# Mutating a nanobody against a PilZ domain-containing protein

Target, a gammaproteobacterial PilZ domain-containing protein (possibly one domain of it): MKFCLALPKAERKLLTPSGTAFALTVDSNTFGYFQTGAPIQWQFTLRVTPQHYVELPDPPRVRQVKEQPDEHWLTIERVENFDGELLKQLITWSYQQAQTL

Starting nanobody: EVQLVESGGGLVQAGGSLRLSCVASGISSSKLIIAWYRQPPGNERDWVATILLDRPMLADSVKGRFTVSRDNAKNTLYLQMNSLEPEDTATYYCWDILRNIWGQGTLVTVSS

This is the structural model for those sequences.
Amino acid sequence: MKFCLALPKAERKLLTPSGTAFALTVDSNTFGYFQTGAPIQWQFTLRVTPQHYVELPDPPRVRQVKEQPDEHWLTIERVENFDGELLKQLITWSYQQAQTL
Amino acid sequence: EVQLVESGGGLVQAGGSLRLSCVASGISSSKLIIAWYRQPPGNERDWVATILLDRPMLADSVKGRFTVSRDNAKNTLYLQMNSLEPEDTATYYCWDILRNIWGQGTLVTVSS
Repeated sequence: MKFCLALPKAERKLLTPSGTAFALTVDSNTFGYFQTGAPIQWQFTLRVTPQHYVELPDPPRVRQVKEQPDEHWLTIERVENFDGELLKQLITWSYQQAQTL
Repeated sequence: EVQLVESGGGLVQAGGSLRLSCVASGISSSKLIIAWYRQPPGNERDWVATILLDRPMLADSVKGRFTVSRDNAKNTLYLQMNSLEPEDTATYYCWDILRNIWGQGTLVTVSS
């Protein structure tokens, strides 16, 4: 969370009144989604390169979002357990794509 | 620019079913994050459901009775309401969360 909100003009938008899901946006374009499961564990969904969309999936820990396959969204099921340095690189790329739209 | 239009409301008997539609214009429905809210007579708007990519999120009061879906070919989002109760009587709205755009609403009346 802190890394995402430190990006220039990044905002958080609540998707549920209880705060169990929210979108991260820049200029009204979404670069990531946070969702909590039960128990309290955060899933994080972001856009990735087409190559990462094919290579990074490792079900159930990292899965493709298939509802919008042309947009290349991946979900990380327990983001707190994911490689922090790789995650920052992925977030930066998703953010940069959202800025250019 | 972006507009949302709800339809499908009406009078239905308790225990019945009704499907509401939210037709989007000015943007593809595949790029929308839509919430359904309802406003009972004389009360504030209450959250009903949100659809996020491949995941619906539903208020506890409607879980097991309502579902949400999307038909991108028709640029439409749906709220399927089953096992309706008189307490479900309200004007139902769809809301584009990111752009803060609301539809005009469609009235659902559930008679006992």

All structures and binding outcomes here were computed, and none was measured experimentally. Residues are numbered sequentially along each chain, not by an antibody scheme.

The site combined strand residues of the target, including K13, Y33, R63 and W73, with loop residues such as L15, T16, P17 and V65. All three of the nanobody's binding loops (CDRs) reached it, as did framework residue W47. Every mutation below was in the nanobody, and each variant was compared with the current lead, initially the starting design.

## 1. S30A, K31T, L53Q

In CDR1, the S30 backbone hydrogen-bonded to target Q68, while K31 had no steady partner. In CDR2, L53 lay against target Y33, V65 and W73. The variant ranked worse and was dropped. It could not be placed reliably. A polar glutamine may have suited that hydrophobic patch poorly, but its effect was not isolated.

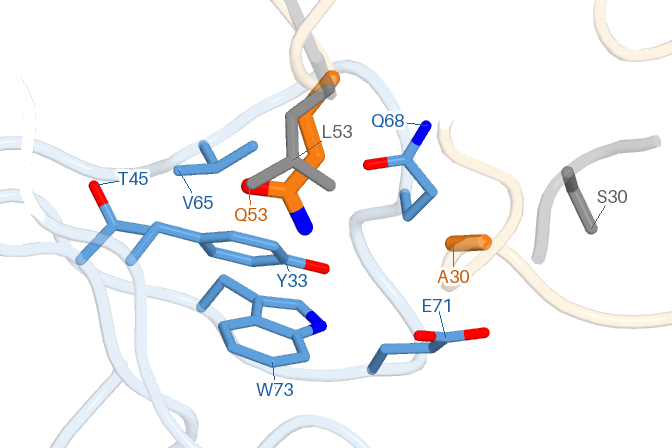
L53Q and S30A near target Y33, V65, Q68 and W73, with old side chains gray, new ones orange and target residues blue. In every panel, a dashed line is a polar contact in that particular model; only those that persist from model to model count as bonds in the text.

## 2. S30F, M57L, L98P

S30 bonded to target Q68, M57 in CDR2 touched target T16 and A21, and L98 in CDR3 met target K13. Predicted affinity was higher, making this the current lead. F30, L57 and P98 rested on target E71, T16 and T25, respectively. Nanobody D54, N72 and R99 gained hydrogen bonds. Proline may have stiffened CDR3, although any of the mutations could have contributed.

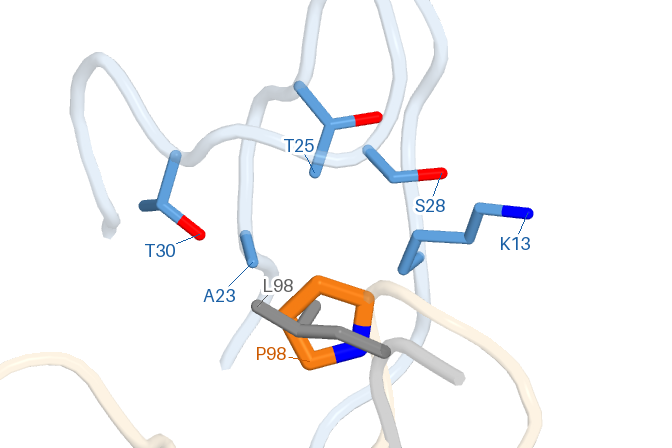
L98P beside target K13, T25 and S28.

## 3. F30S, I33V, P98L

F30 touched target E71, I33 in CDR1 touched target L15 and T30, and P98 met target T25. The ranking hardly moved, so the current lead stayed. S30 made little contact, V33 met target Y33, and L98 returned to target K13. Apparently neither F30 nor P98 was essential in this combination.

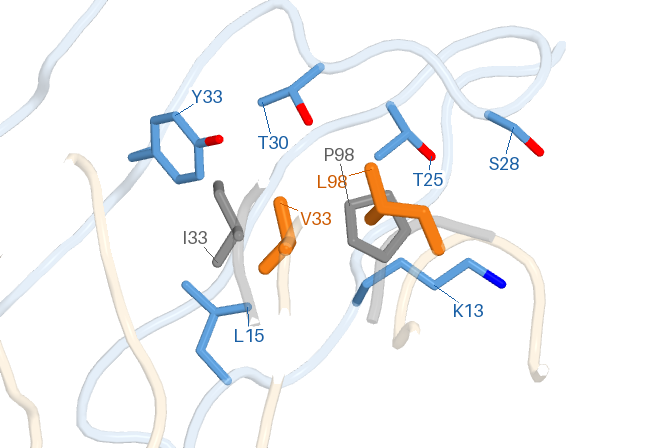
P98L and I33V among target K13, L15, T25 and Y33.

## 4. L57I, I97G, P98L

L57, the CDR3 residue I97 and P98 contacted target T16, L15 and T25, respectively. Predicted affinity was far lower, and the variant was discarded. No dependable binding geometry emerged. Glycine removed a hydrophobic partner of target L15, a plausible but unisolated cause.

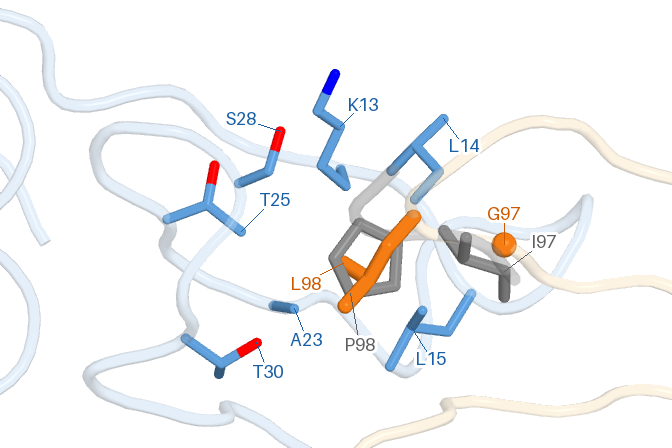
P98L and I97G near target K13, L15 and T25.

## 5. R55T

R55 in CDR2 touched target Q35 and hydrogen-bonded to target Q43, but sat near the target's positively charged R63. Predicted affinity was essentially unchanged, and the mutation was not adopted. T55 only grazed Q35. Relief of charge repulsion may have offset the lost contacts.

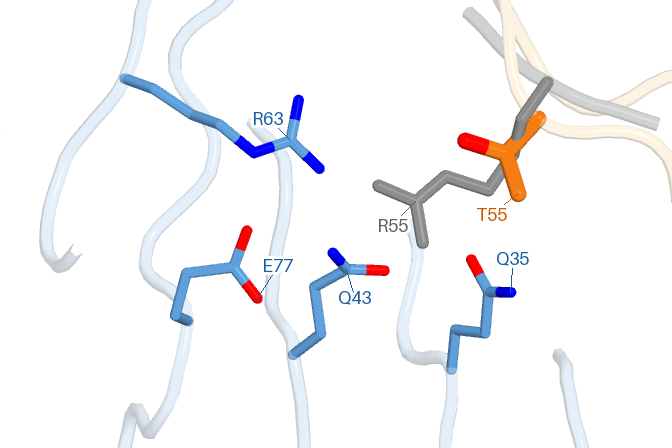
R55T beside target Q35, Q43 and R63.

## 6. F30V, L57F, I97F

The replaced residues lay against target E71, T16 and L15, respectively. This combination ranked far worse and was set aside, with no reliable complex to inspect. Either new aromatic ring might have crowded the target loop carrying L15 and T16.

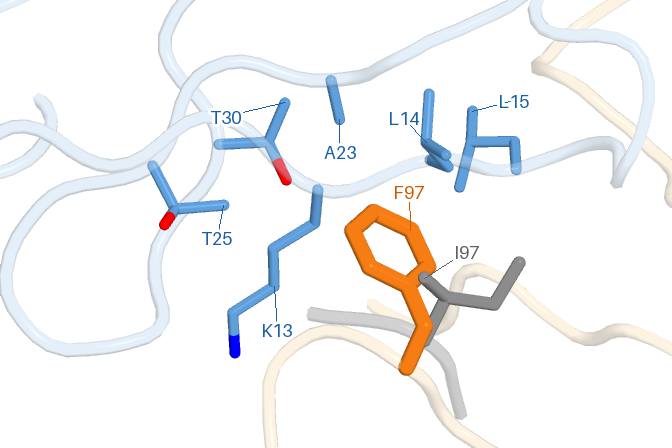
I97F among target K13, L14, L15 and T25.

## 7. I33G, L52M, R55P

I33 contacted target L15 and T30, L52 in CDR2 met target Y33, and R55 reached target Q35 and Q43. The variant ranked about level with the current lead, which was retained. G33 and P55 made scant contact, while M52 spread across target L15, A21, Y33 and Q35. Flexible methionine may have compensated for packing lost elsewhere.

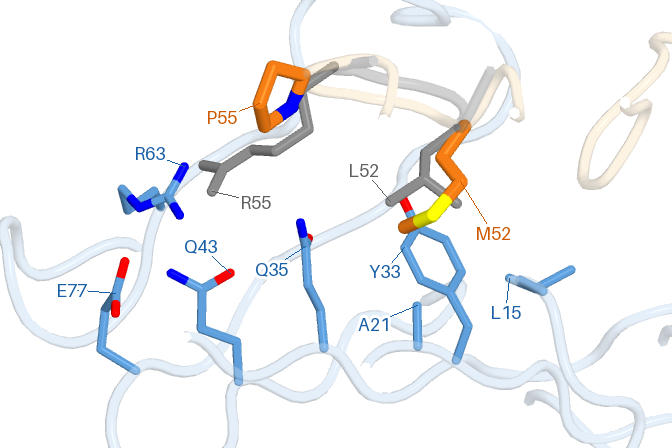
L52M and R55P near target L15, Y33, Q35 and R63.

## 8. L53F

L53 leaned on target Y33 and W73. Predicted affinity stayed about the same, and leucine was kept. F53 touched the same aromatic residues, suggesting room for a larger hydrophobic side chain but no advantage from it.

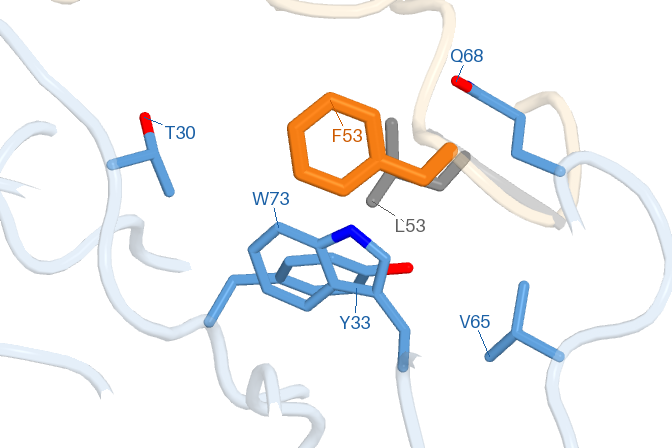
L53F beside target Y33 and W73.

## 9. I33R, D54M, P98L

I33 touched target L15 and T30, and P98 touched target T25. D54 in CDR2 hydrogen-bonded to target Y33, formed a salt bridge with target R63 and contacted target V65. With far lower predicted affinity, the variant was dropped. Its placement was uncertain. Losing aspartate's polar interactions or bringing a charge near L15 could each have been costly.

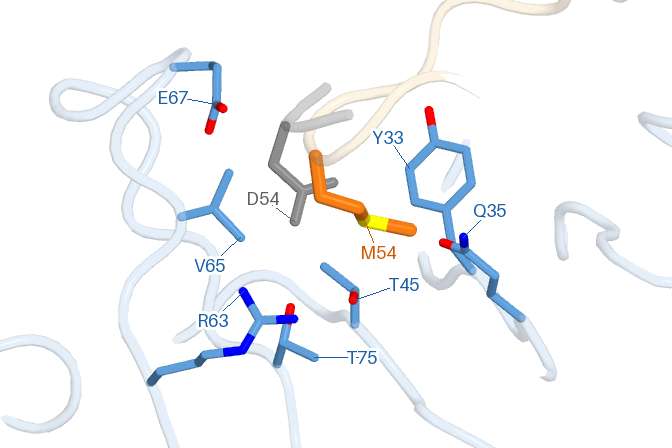
D54M near target Y33, R63 and V65.

## 10. I97F

I97 rested against target L15. This mutation alone ranked far worse and was rejected. The nanobody had no convincing position on the target. Because phenylalanine is also hydrophobic, size or shape was the likely problem, and it could have sufficed to explain variant 6.

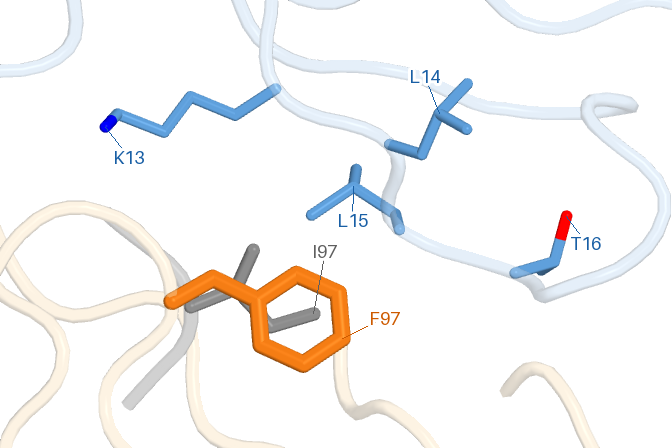
I97F beside target K13, L14, L15 and T16.

## 11. S28P, K31R, R55T

Nanobody S28 and K31, both in CDR1, lacked steady contacts, while R55 met target Q35 and Q43. The variant ranked better and became the current lead. P28 still had no steady partner and T55 brushed Q35, but R31 formed a salt bridge with target E71 and touched target L101. Since R55T alone had been neutral, the arginine's new contacts were a likely explanation, though proline might also have shaped the loop.

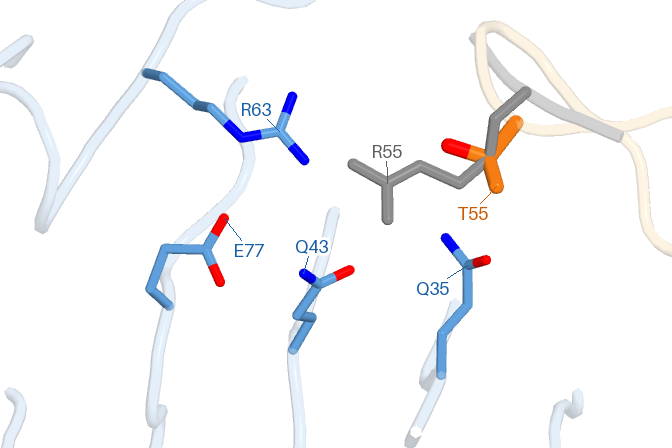
R55T near target Q35, Q43 and R63.

## 12. R99D

R99 in CDR3 lay against target S28, hydrogen-bonding to its backbone and to target N29. Predicted affinity was lower, so arginine stayed. D99 bonded to target S28 but not N29, and the salt bridge from nanobody R31 to target E71 disappeared. Short, negatively charged aspartate probably could not replace arginine's reach and hydrogen-bond donors.

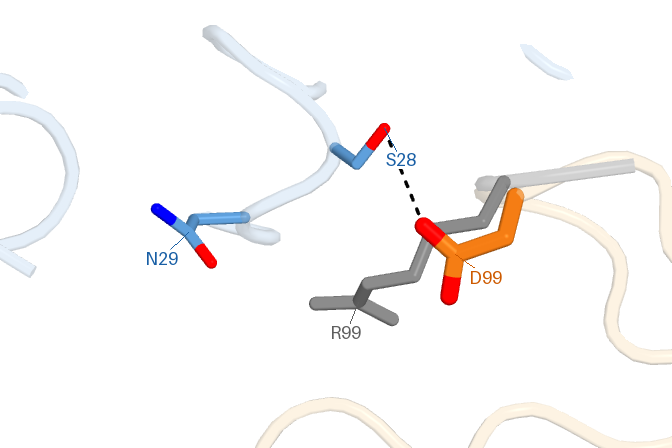
R99D beside target S28 and N29.

## 13. P56T

P56 in CDR2 made no lasting contact with the target. The mutation gave higher predicted affinity and was carried into the current lead. T56 made no lasting contact either, so direct interactions did not explain the gain. Nearby, L53 exchanged target Y33 for E67 and Q68, and D54 regained a hydrogen bond to target Y33 lost in variant 11. Removing proline may have let CDR2 settle differently.

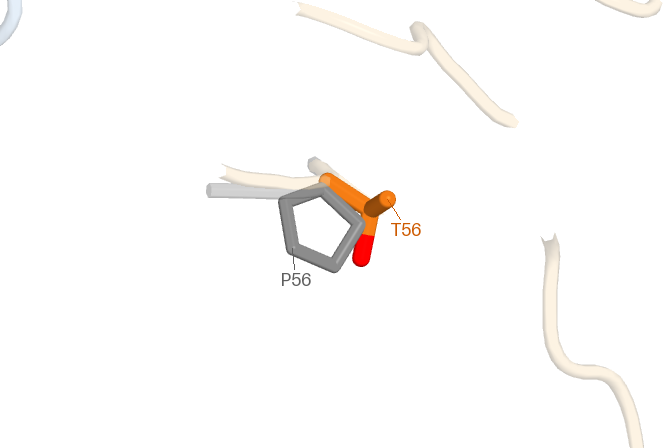
P56T, with no target residue close enough to be drawn.

## 14. F30S, I33A, P98L

F30 contacted target Q68 and E71, I33 met target L15 and T30, and P98 touched target T25 and S28. The variant ranked worse and was not kept. S30 retained Q68, A33 scarcely reached L15, and L98 engaged target K13 and S28. The resemblance to neutral variant 3 suggested that alanine was too small, but the current lead had changed, and glycine had been tolerated alongside L52M and R55P.

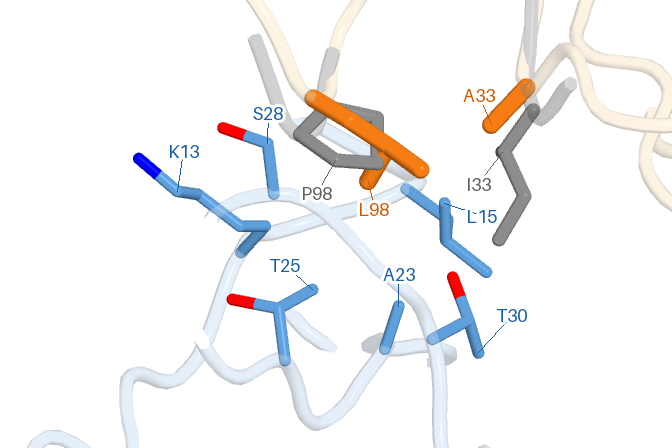
P98L and I33A among target K13, L15, T25 and S28.

## 15. T50G, P98I, R99Y

T50 in CDR2 hydrogen-bonded to the backbone of target L15. P98 touched target T25 and S28, and R99 bonded to target S28 and N29. Predicted affinity was far lower, leaving the current lead in place. G50 hardly reached L15, I98 met target K13 and S28, and Y99 merely rested on target S28. Lost hydrogen bonds at positions 50 and 99 probably contributed, in unknown proportions.

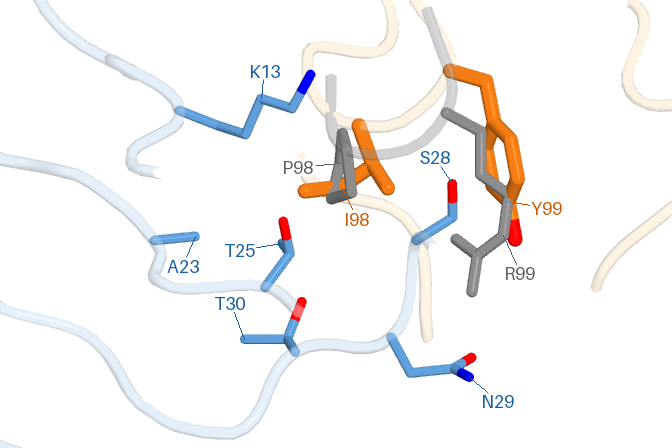
P98I and R99Y near target K13, T25, S28 and N29.

## 16. T50K, D54R, L57I

T50 bonded to the target's L15 backbone, D54 engaged target Y33 and V65, and L57 touched target T16. The variant ranked far worse and was discarded. No trustworthy arrangement was predicted. Long, positive side chains may have disrupted the hydrogen bonds, and target R63 may have repelled R54.

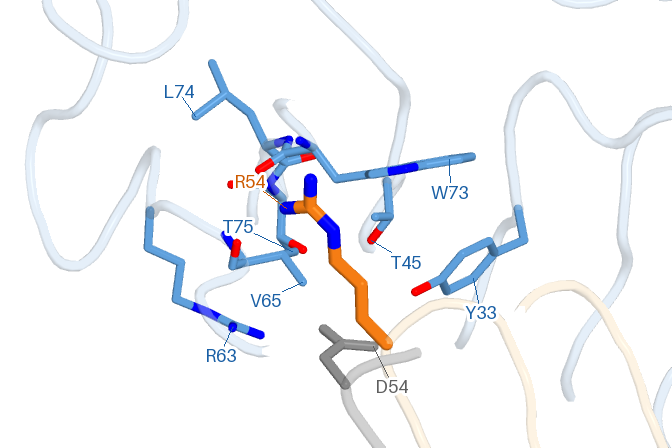
D54R, with the variant laid onto the earlier design's pose, near target Y33, R63 and V65.

## 17. I97L

I97 sat against target L15. Predicted affinity was lower with leucine, so isoleucine remained. L97 kept L15 and added target K13, so the contacts did not explain the decline. Isoleucine's branching close to the backbone may have fitted this position better.

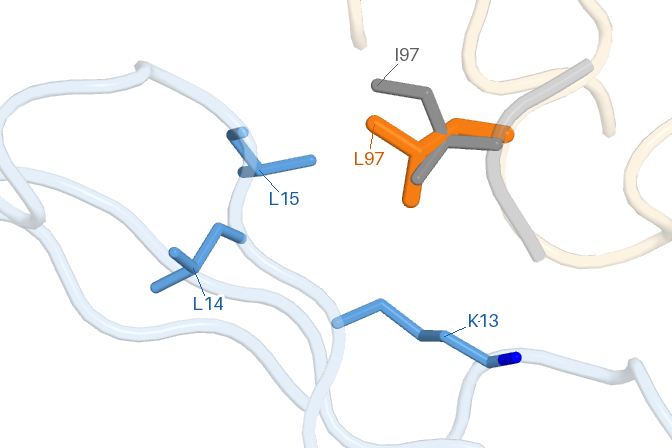
I97L beside target K13, L14 and L15.

## The resulting design and what the target favors

Variant 13 was the best overall, carrying S28P, S30F, K31R, R55T, P56T, M57L and L98P. It ranked far better than the start, and its interface was predicted with moderate confidence.

Final nanobody: EVQLVESGGGLVQAGGSLRLSCVASGIPSFRLIIAWYRQPPGNERDWVATILLDTTLLADSVKGRFTVSRDNAKNTLYLQMNSLEPEDTATYYCWDIPRNIWGQGTLVTVSS

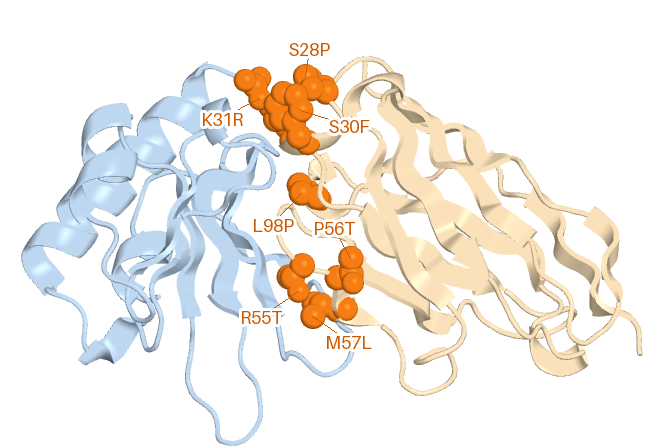
The final complex, with the target pale blue, the nanobody pale orange and side chains that differ from the start as orange spheres.

The predictions favor hydrophobic cover over target L15, supplied by nanobody I33, L52 and I97. The evidence is clearest for isoleucine at 97, where even leucine ranked worse. Position 53 accepts leucine or phenylalanine against target W73, while W47 and L57 cover target T16.

Around this center, the predictions favor short polar residues at 50 and 54, with threonine bonding to the target's L15 backbone and aspartate to its Y33. They also favor arginine at 31, facing target E71, and at 99, reaching target S28 and N29. Of these four positions, only 99 was tested alone. Threonine is preferred to proline at 56, whereas 30, 55 and 98 appear more tolerant.

The predictions argue against changing the shape of residue 97 or placing aspartate at 99. Less certainly, because these mutations came in groups, they argue against glutamine at 53, glycine at 50, and long positive side chains at 33, 50 or 54.